Researcher: The target is sulfurtransferase complex subunit TusB from a Thorarchaeota archaeon: MKVVLVKVLIWISDECKSLFEVVDGIKKSGNEVGLLLVQDGVFQADKGNPCSKGVMKLGVPVYAARPHVQERGLEGRLTPGVSLVDFGDMVDLAMDKYEMIVSL

The starting antibody Fv, with heavy (HC) and light (LC) chains each numbered sequentially, is: VH: EVKLEESGGGLVQPGGSMKLSCVASGITVSKNFTSWVRQSPEKGLEWVAEIWPKRNKSATHYAASVKGRFTISRDDSKSSVYLQMNNLRPEDTGIYYCTTDNGERLDKYYWGQGTSLTVSS VL: DIVLTQSPASLAVSLGQRATISCRASESLHAFGINALNWFQQRPGQPPKLLIYAASLLGSGVPARFSGSGSGTDFSLNIHPMEEDDTAMYFCQQDFFGSITFGGGTKLEIK

Predicted starting complex, target first:
């Protein structure tokens, strides 16, 4: 059986959701993974949130939906290294940059 | 093989300054969270300072006991991390370790051999 | 900062028997579906080495006689069977929540 390299985008809509095992498993299989934070999931990118350092230590690209960040007043509080994306960018991530989408 | 090598420790008087170096091989230092951790019989292992990956804007953080006196920095072209220590106190005495995560795998964490610092009259 | 309290401070265990070391955190370390606690071994004259990450997962190249358990605020490191080379200091550590913090350490010896 061959291990196939896949680029996986994980959509995250909750605070401090079960990311570690999924991310660790995907990376150990030789695949790539990125995180897209949407809705309340964007609180994981708040530098004042205890979870935010842990998210960055997963060592994968972290994106946050700008409209959801703005709605929650987080724009000036993002953890260093989070990429803000608009809805068009999110389509590009889901359709072009990544090959598999997983909602958590 | 990942290797971290610290240097620059020694004997210094209170109020003095010292610069520690950590040379990394087998990893890309700019992709890792790198810290200085010190060890003494009185306090055990004590985190001192951390520099984040380049993708995280190389953000730096310090323990309260050293903030304003110590500066962590990284030179990516030399694969090195530094700790500039000013206004040293006797309680800064200890073995200073450079540590780093793997950056790409969550099951690895690396430590150097340490360099000894003694702050004494 | 999250305070990690280890017990016991010193432990002597017969060859082949089980050693158990506890670590208690002042706040829950549960996040992202894991318990973000690491265990390190420091043999005499050597730097620390990772044993366990995420409370229960073995570090790379670590023998299966080491195991970790626990959740939230209460964690344990188990060594079974105890071997001569396991004489060392053992530290718990967390690095997900703010400043990196360590337990006070446990000295483990052969009885």
């Amino acid at each position: 059986m061959k291990v196939v390299l896949v680029k996986v985008l994980i959509w995250i809509s909750d605070e401090c959701k079960s990311l570690f095992e999924v991310v660790d498993g995907i990376k150990k299989s030789g695949n790539e993974v990125g995180l897209l934070l949407v809705q309340d999931g964007v609180f994981q990118a708040d530098k004042g949130n205890p979870c935010s350092k842990g998210v960055m230590k997963l060592g994968v690209p972290v994106y946050a939906a700008r409209p959801h960040v703005q709605e929650r007043g987080l724009e000036g509080r993002l953890t260093p290294g989070v990429s803000l994306v608009d809805f068009g960018d999110m389509v590009d991530l889901a359709m072009d940059k990544y090959e598999m989408i997983v909602s958590l | 093989e990942v290797k971290l090598e610290e240097s620059g420790g020694g004997l210094v008087q209170p109020g003095g300054s010292m610069k520690l170096s950590c040379v990394a091989s087998g990893i890309t230092v700019s992709k890792n969270f790198t810290s200085w951790v010190r060890q003494s019989p009185e306090k055990g292992l004590e985190w001192v300072a951390e520099i984040w990956p380049k993708r995280n804007k190389s953000a730096t953080h310090y323990a309260a006991s050293v903030k304003g006196r110590f500066t962590i920095s990284r030179d990516d072209s030399k694969s090195s991390v530094y700790l500039q220590m000013n206004n040293l106190r006797p309680e800064d005495t200890g073995i200073y370790y450079c540590t780093t995560d793997n950056g790409e795998r969550l099951d690895k964490y690396y430590w150097g051999q340490g360099t000894s610092l003694t702050v004494s009259s | 900062d999250i305070v990690l309290t280890q017990s016991p401070a010193s432990l002597a265990v017969s060859l082949g028997q089980r050693a158990t070391i506890s670590c208690r955190a002042s706040e829950s370390l549960h996040a992202f579906g894991i318990n973000a606690l690491n265990w390190f071994q420091q043999r005499p004259g050597q730097p620390p080495k990772l044993l366990i990450y995420a409370a229960s997962l073995l570090g790379s190249g670590v023998p299966a006689r080491f195991s970790g358990s626990g959740s939230g605020t209460d964690f344990s490191l188990n060594i079974h069977p105890m071997e001569e080379d396991d004489t060392a200091m053992y530290f718990c550590q967390q690095d997900f929540f703010g400043s990196i913090t360590f337990g006070g350490g446990t000295k483990l010896e052969i009885k």

Modeller: All structures and binding changes here are computed predictions, not measurements.

Researcher: Is LC G98E, in CDR-L3, bad news for binding?

Modeller: No, predicted binding rises, and this variant becomes the reference. Glycine makes a backbone hydrogen bond to target K53, whereas glutamate only grazes that lysine. LC F97 takes over the bond, and HC F33 gains packing against K53. No new salt bridge appears, so the benefit may come from this rearrangement.

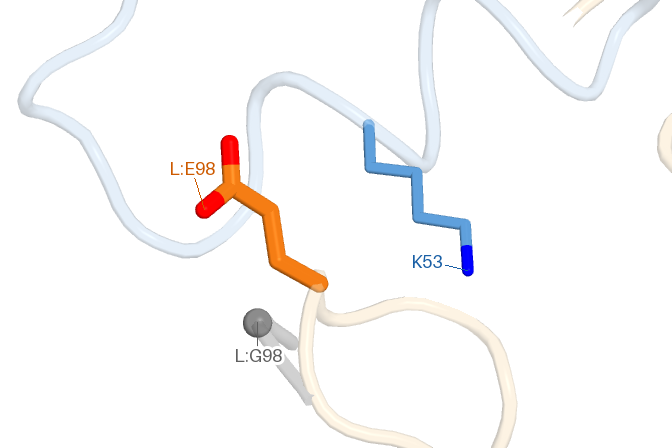
LC G98E beside target K53, with the old side chain gray, the new one orange and target residues blue. Each close-up shows one of several predicted models, with close polar atoms joined by dashes; only those that persist from model to model count as bonds in the text.

Researcher: After the framework swap LC Y53G, does the antibody bind more or less avidly?

Modeller: Apparently neither; predicted binding is about the same, so the reference stands. Tyrosine's packing against target F20 and hydrogen bonds to D24 and K28 all disappear, suggesting they contribute little overall.

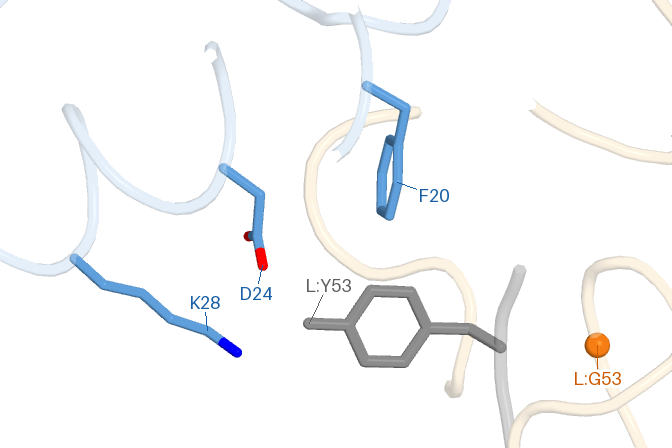
LC Y53G with target F20, D24 and K28.

Researcher: Would you expect HC L106A with LC I34G to destabilise the complex?

Modeller: No, predicted stability stays about level, and neither swap is kept. The CDR-H3 leucine lies against target F20, D24 and L58, and the CDR-L1 isoleucine against F20. Their smaller replacements merely brush D24 and S18, respectively. The contacts don't explain why that loss is tolerated.

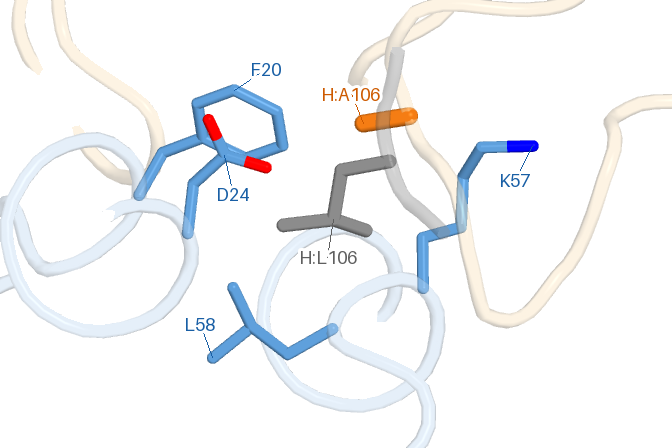
HC L106A with target F20, D24, K57 and L58.

Researcher: Does HC E104P with LC Y53F tighten or loosen the modelled complex?

Modeller: It tightens it, and both swaps join the reference. In CDR-H3, glutamate grazes target K27, while proline skims F20, D24 and K27. Phenylalanine lacks the hydroxyl for bonding to target D24 and K28 and holds no lasting contact. Meanwhile, HC R105 gains a salt bridge to D24, despite nearing the positive K28. Proline may shape the loop to allow this, but neither swap is isolated here.

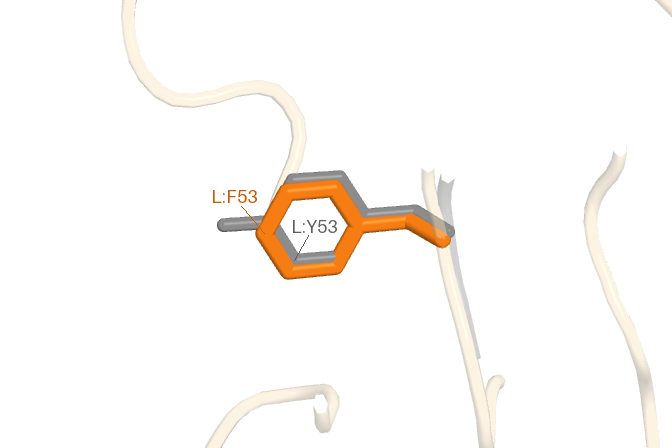
LC Y53F, with the old binder laid onto the new pose and no target residue close enough to draw.

Researcher: Does HC N56Y, in CDR-H2, spell trouble for binding?

Modeller: Yes, predicted binding suffers badly. Asparagine nestles against target M56 and P80 and hydrogen-bonds to the P80 backbone. With tyrosine, the complex has no reliable predicted arrangement; perhaps the ring is too bulky.

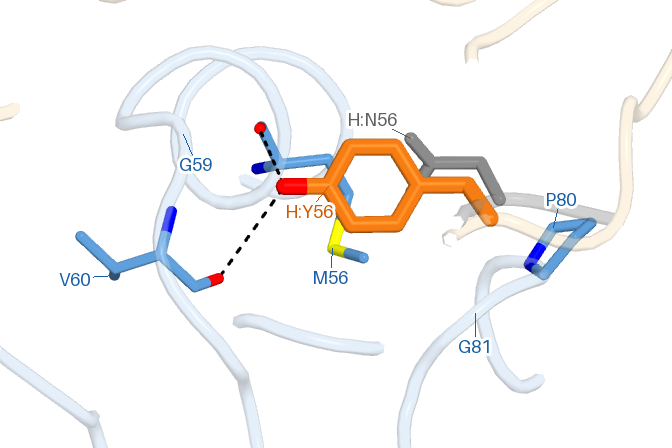
HC N56Y with target M56, G59, V60, P80 and G81.

Researcher: With HC N56F instead, is binding more or less avid?

Modeller: Far less, the model suggests, so asparagine stays. The geometry is again uncertain, but phenylalanine's side chain cannot donate asparagine's hydrogen bond to target P80.

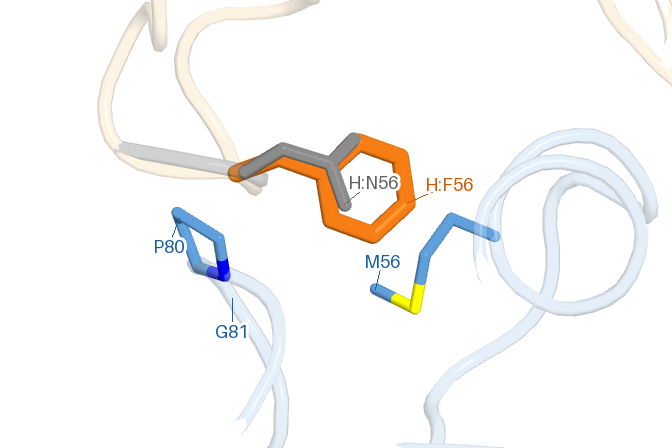
HC N56F with target M56, P80 and G81.

Researcher: Should HC P104V destabilise the complex?

Modeller: Yes, it is predicted to be less stable, so proline remains. Both residues make only glancing contacts, proline with target F20, D24 and K27, valine with K27, K57 and L58. Proline's advantage may therefore lie in restraining the loop backbone.

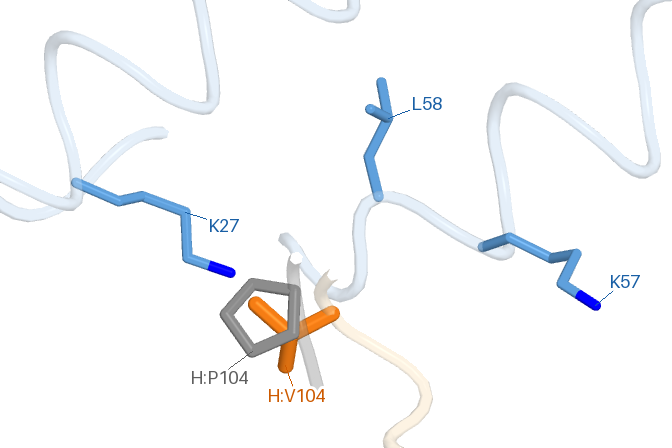
HC P104V with target K27, K57 and L58.

Researcher: Do HC R55H and HC R105N together tighten or loosen the complex?

Modeller: They loosen it in the model, and both are dropped. HC position 55 trades a hydrogen bond to the target's G59 backbone for one to G81. Asparagine at HC 105 loses arginine's salt bridge with target D24 and packing against K28. That lost charge pair is a plausible cause, though either swap could be responsible.

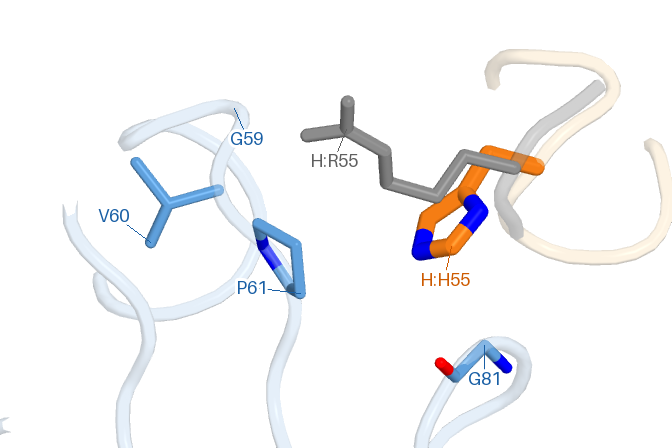
HC R55H with target G59, V60, P61 and G81.

Researcher: Is HC F33Y, in CDR-H1, bad news?

Modeller: Yes, predicted binding falls sharply, so phenylalanine stays. It rests against target K53, M56 and K57, while tyrosine keeps only the lysines. LC D95 also exchanges its backbone hydrogen bond to K53 for a salt bridge. The added hydroxyl may fit poorly among closely packed, nonpolar parts of these side chains.

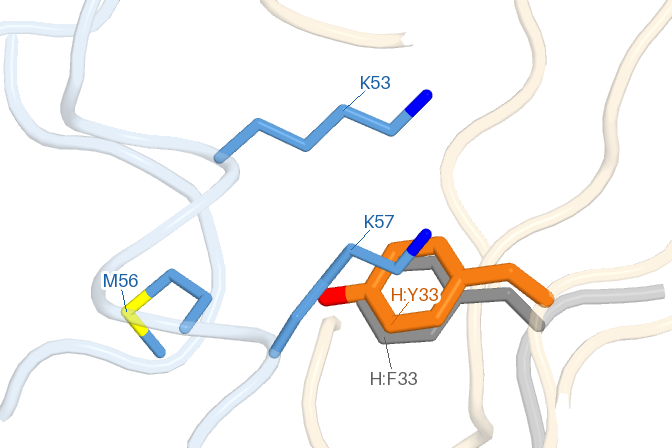
HC F33Y with target K53, M56 and K57.

Researcher: After HC F33L with LC D95S, does the antibody bind more or less avidly?

Modeller: Much less, by prediction, and neither is kept. The variant removes both the ring against target K53, M56 and K57 and the carboxylate paired with K57. No dependable structure emerges, and the two effects can't be separated.

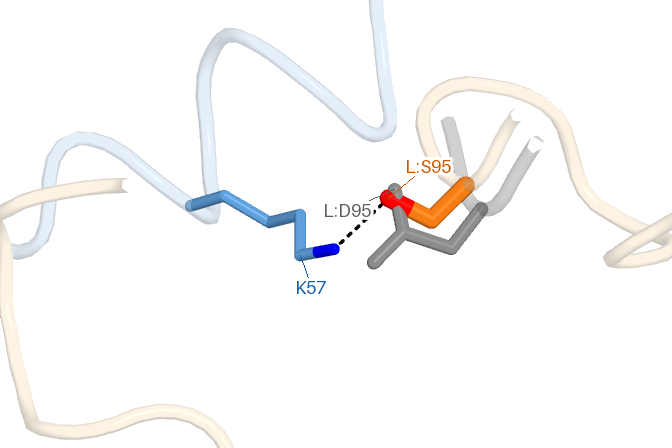
LC D95S with target K57.

Researcher: Would you expect LC F32R, in CDR-L1, to destabilise the complex?

Modeller: Yes, the expected loss is large, and the reference holds. Phenylalanine covers a hydrophobic patch of target L19, F20, G54, V55 and L58. Arginine instead lies against E15 and C16, forming a salt bridge with E15 that apparently cannot compensate for leaving the patch.

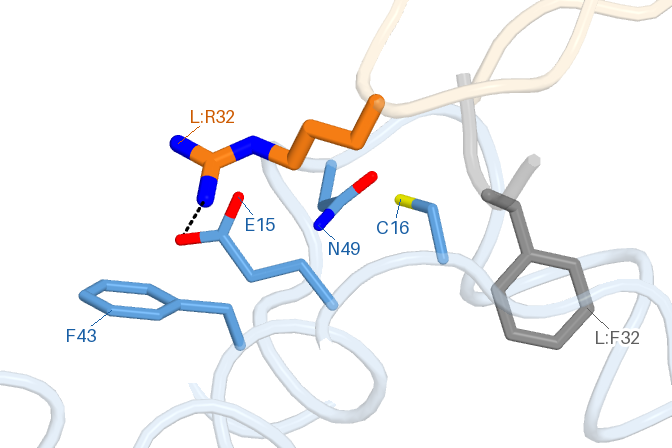
LC F32R with target E15, C16, F43 and N49, the old binder laid onto the new pose.

Researcher: Does HC N56D tighten or loosen the modelled complex?

Modeller: It loosens it greatly, so asparagine is retained. Aspartate still meets target M56 but loses the packing and hydrogen bond at P80. Elsewhere, HC L106 leaves target F20, while HC W52 gains M56 and LC D95 a salt bridge to K53. Aspartate matches asparagine's size but cannot donate to a backbone carbonyl. Taken with the aromatic variants, this suggests a need for a compact donor.

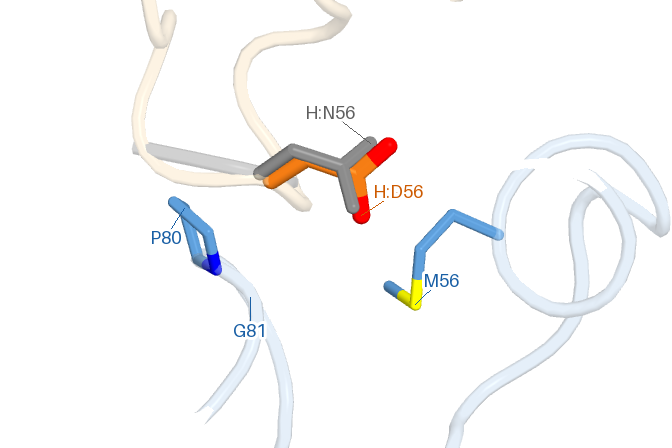
HC N56D with target M56, P80 and G81.

Researcher: Is LC F96Y, in CDR-L3, bad for binding?

Modeller: No, the prediction is roughly neutral, leaving the reference unchanged. Phenylalanine sits against target G54 and K57, and tyrosine keeps G54. This site seems more tolerant of a hydroxyl than HC 33.

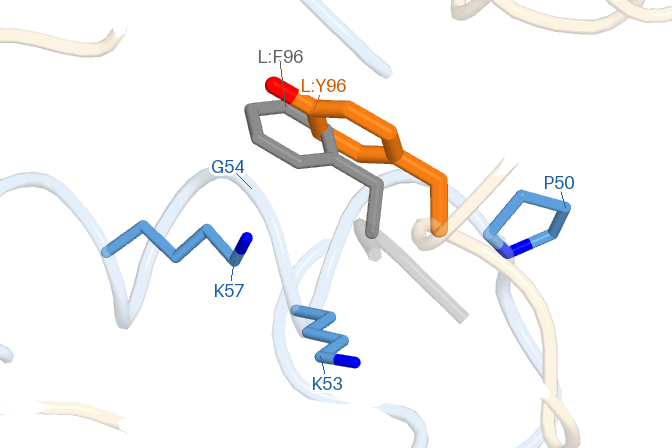
LC F96Y with target P50, K53, G54 and K57.

Researcher: After LC F32L, is binding more or less avid?

Modeller: More avid, the model suggests, and leucine enters the reference. It keeps packing against target L19, G54, V55 and L58, gives up packing against F20, and forms backbone-to-backbone hydrogen bonds with L19 and F20. HC R55 also gains a hydrogen bond to the target's V60 backbone. A smaller hydrophobic side chain may let the main chains approach while still filling the patch.

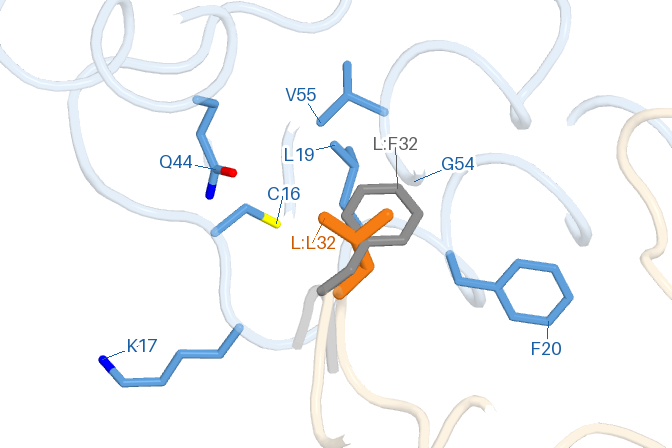
LC F32L with target C16, K17, L19, F20, Q44, G54 and V55.

Researcher: Would LC L32S destabilise the complex?

Modeller: Yes, predicted stability drops, so leucine stays. Serine loses the backbone bonds and firm packing, only brushing target residues including L19, C51 and V55. It is probably too small and polar for this patch.

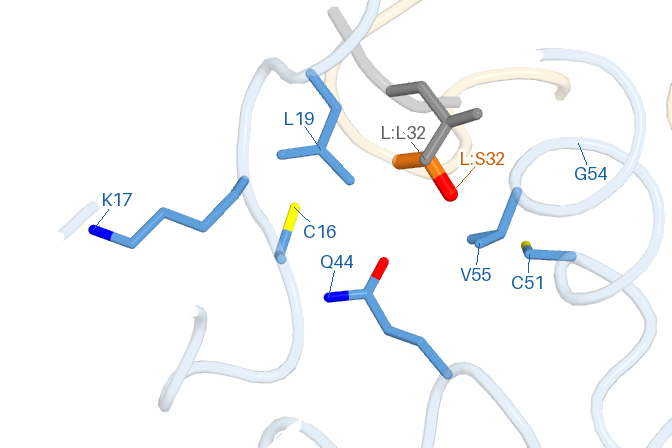
LC L32S with target C16, K17, L19, Q44, C51, G54 and V55.

Researcher: Does LC A31L tighten or loosen the complex?

Modeller: Neither; modelled binding is about unchanged, and alanine stays. Alanine hardly reaches target C51, whereas leucine settles against P50 and C51. HC K57 gains packing against target P80, but LC L32 trades L19 for C16, so gains and losses may cancel.

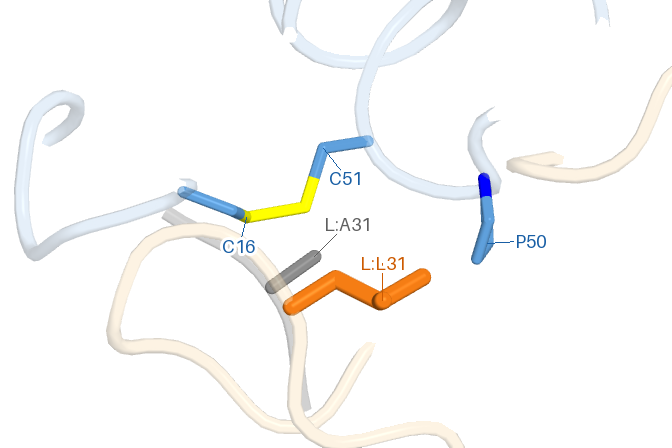
LC A31L with target C16, P50 and C51.

Researcher: Which design is best overall?

Modeller: The one carrying HC E104P and LC F32L, Y53F and G98E, predicted to bind far better than the start: VH: EVKLEESGGGLVQPGGSMKLSCVASGITVSKNFTSWVRQSPEKGLEWVAEIWPKRNKSATHYAASVKGRFTISRDDSKSSVYLQMNNLRPEDTGIYYCTTDNGPRLDKYYWGQGTSLTVSS VL: DIVLTQSPASLAVSLGQRATISCRASESLHALGINALNWFQQRPGQPPKLLIFAASLLGSGVPARFSGSGSGTDFSLNIHPMEEDDTAMYFCQQDFFESITFGGGTKLEIK

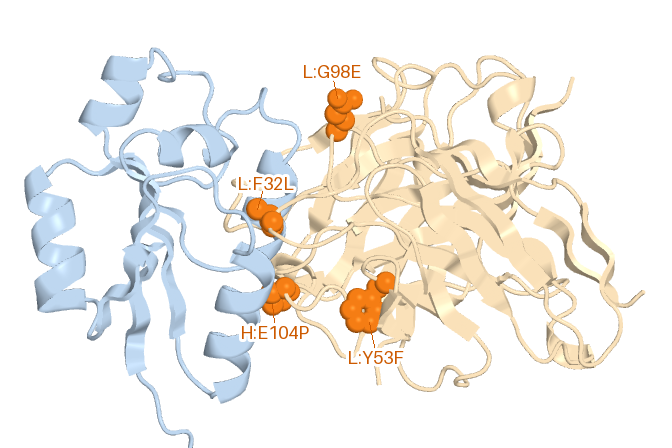
The final complex, with the target pale blue, the binder pale orange and side chains that differ from the start as orange spheres.

Researcher: What does this target want from a binder?

Modeller: The predictions favor a hydrophobic side chain at LC 32 against target L19, V55 and L58, with leucine ahead of phenylalanine. They favor phenylalanine at HC 33 against target K53, M56 and K57, asparagine at HC 56 for the target's P80 backbone, and proline over valine at HC 104.

Salt bridges link HC E50 to target K53, HC D101 and LC D95 to target K57, and HC R105 to target D24, although no variant isolates their value. LC E98 beats glycine, perhaps indirectly, while packing against target F20 seems more dispensable.

The predictions argue against arginine or serine at LC 32, tyrosine at HC 33, and aromatic rings or aspartate at HC 56.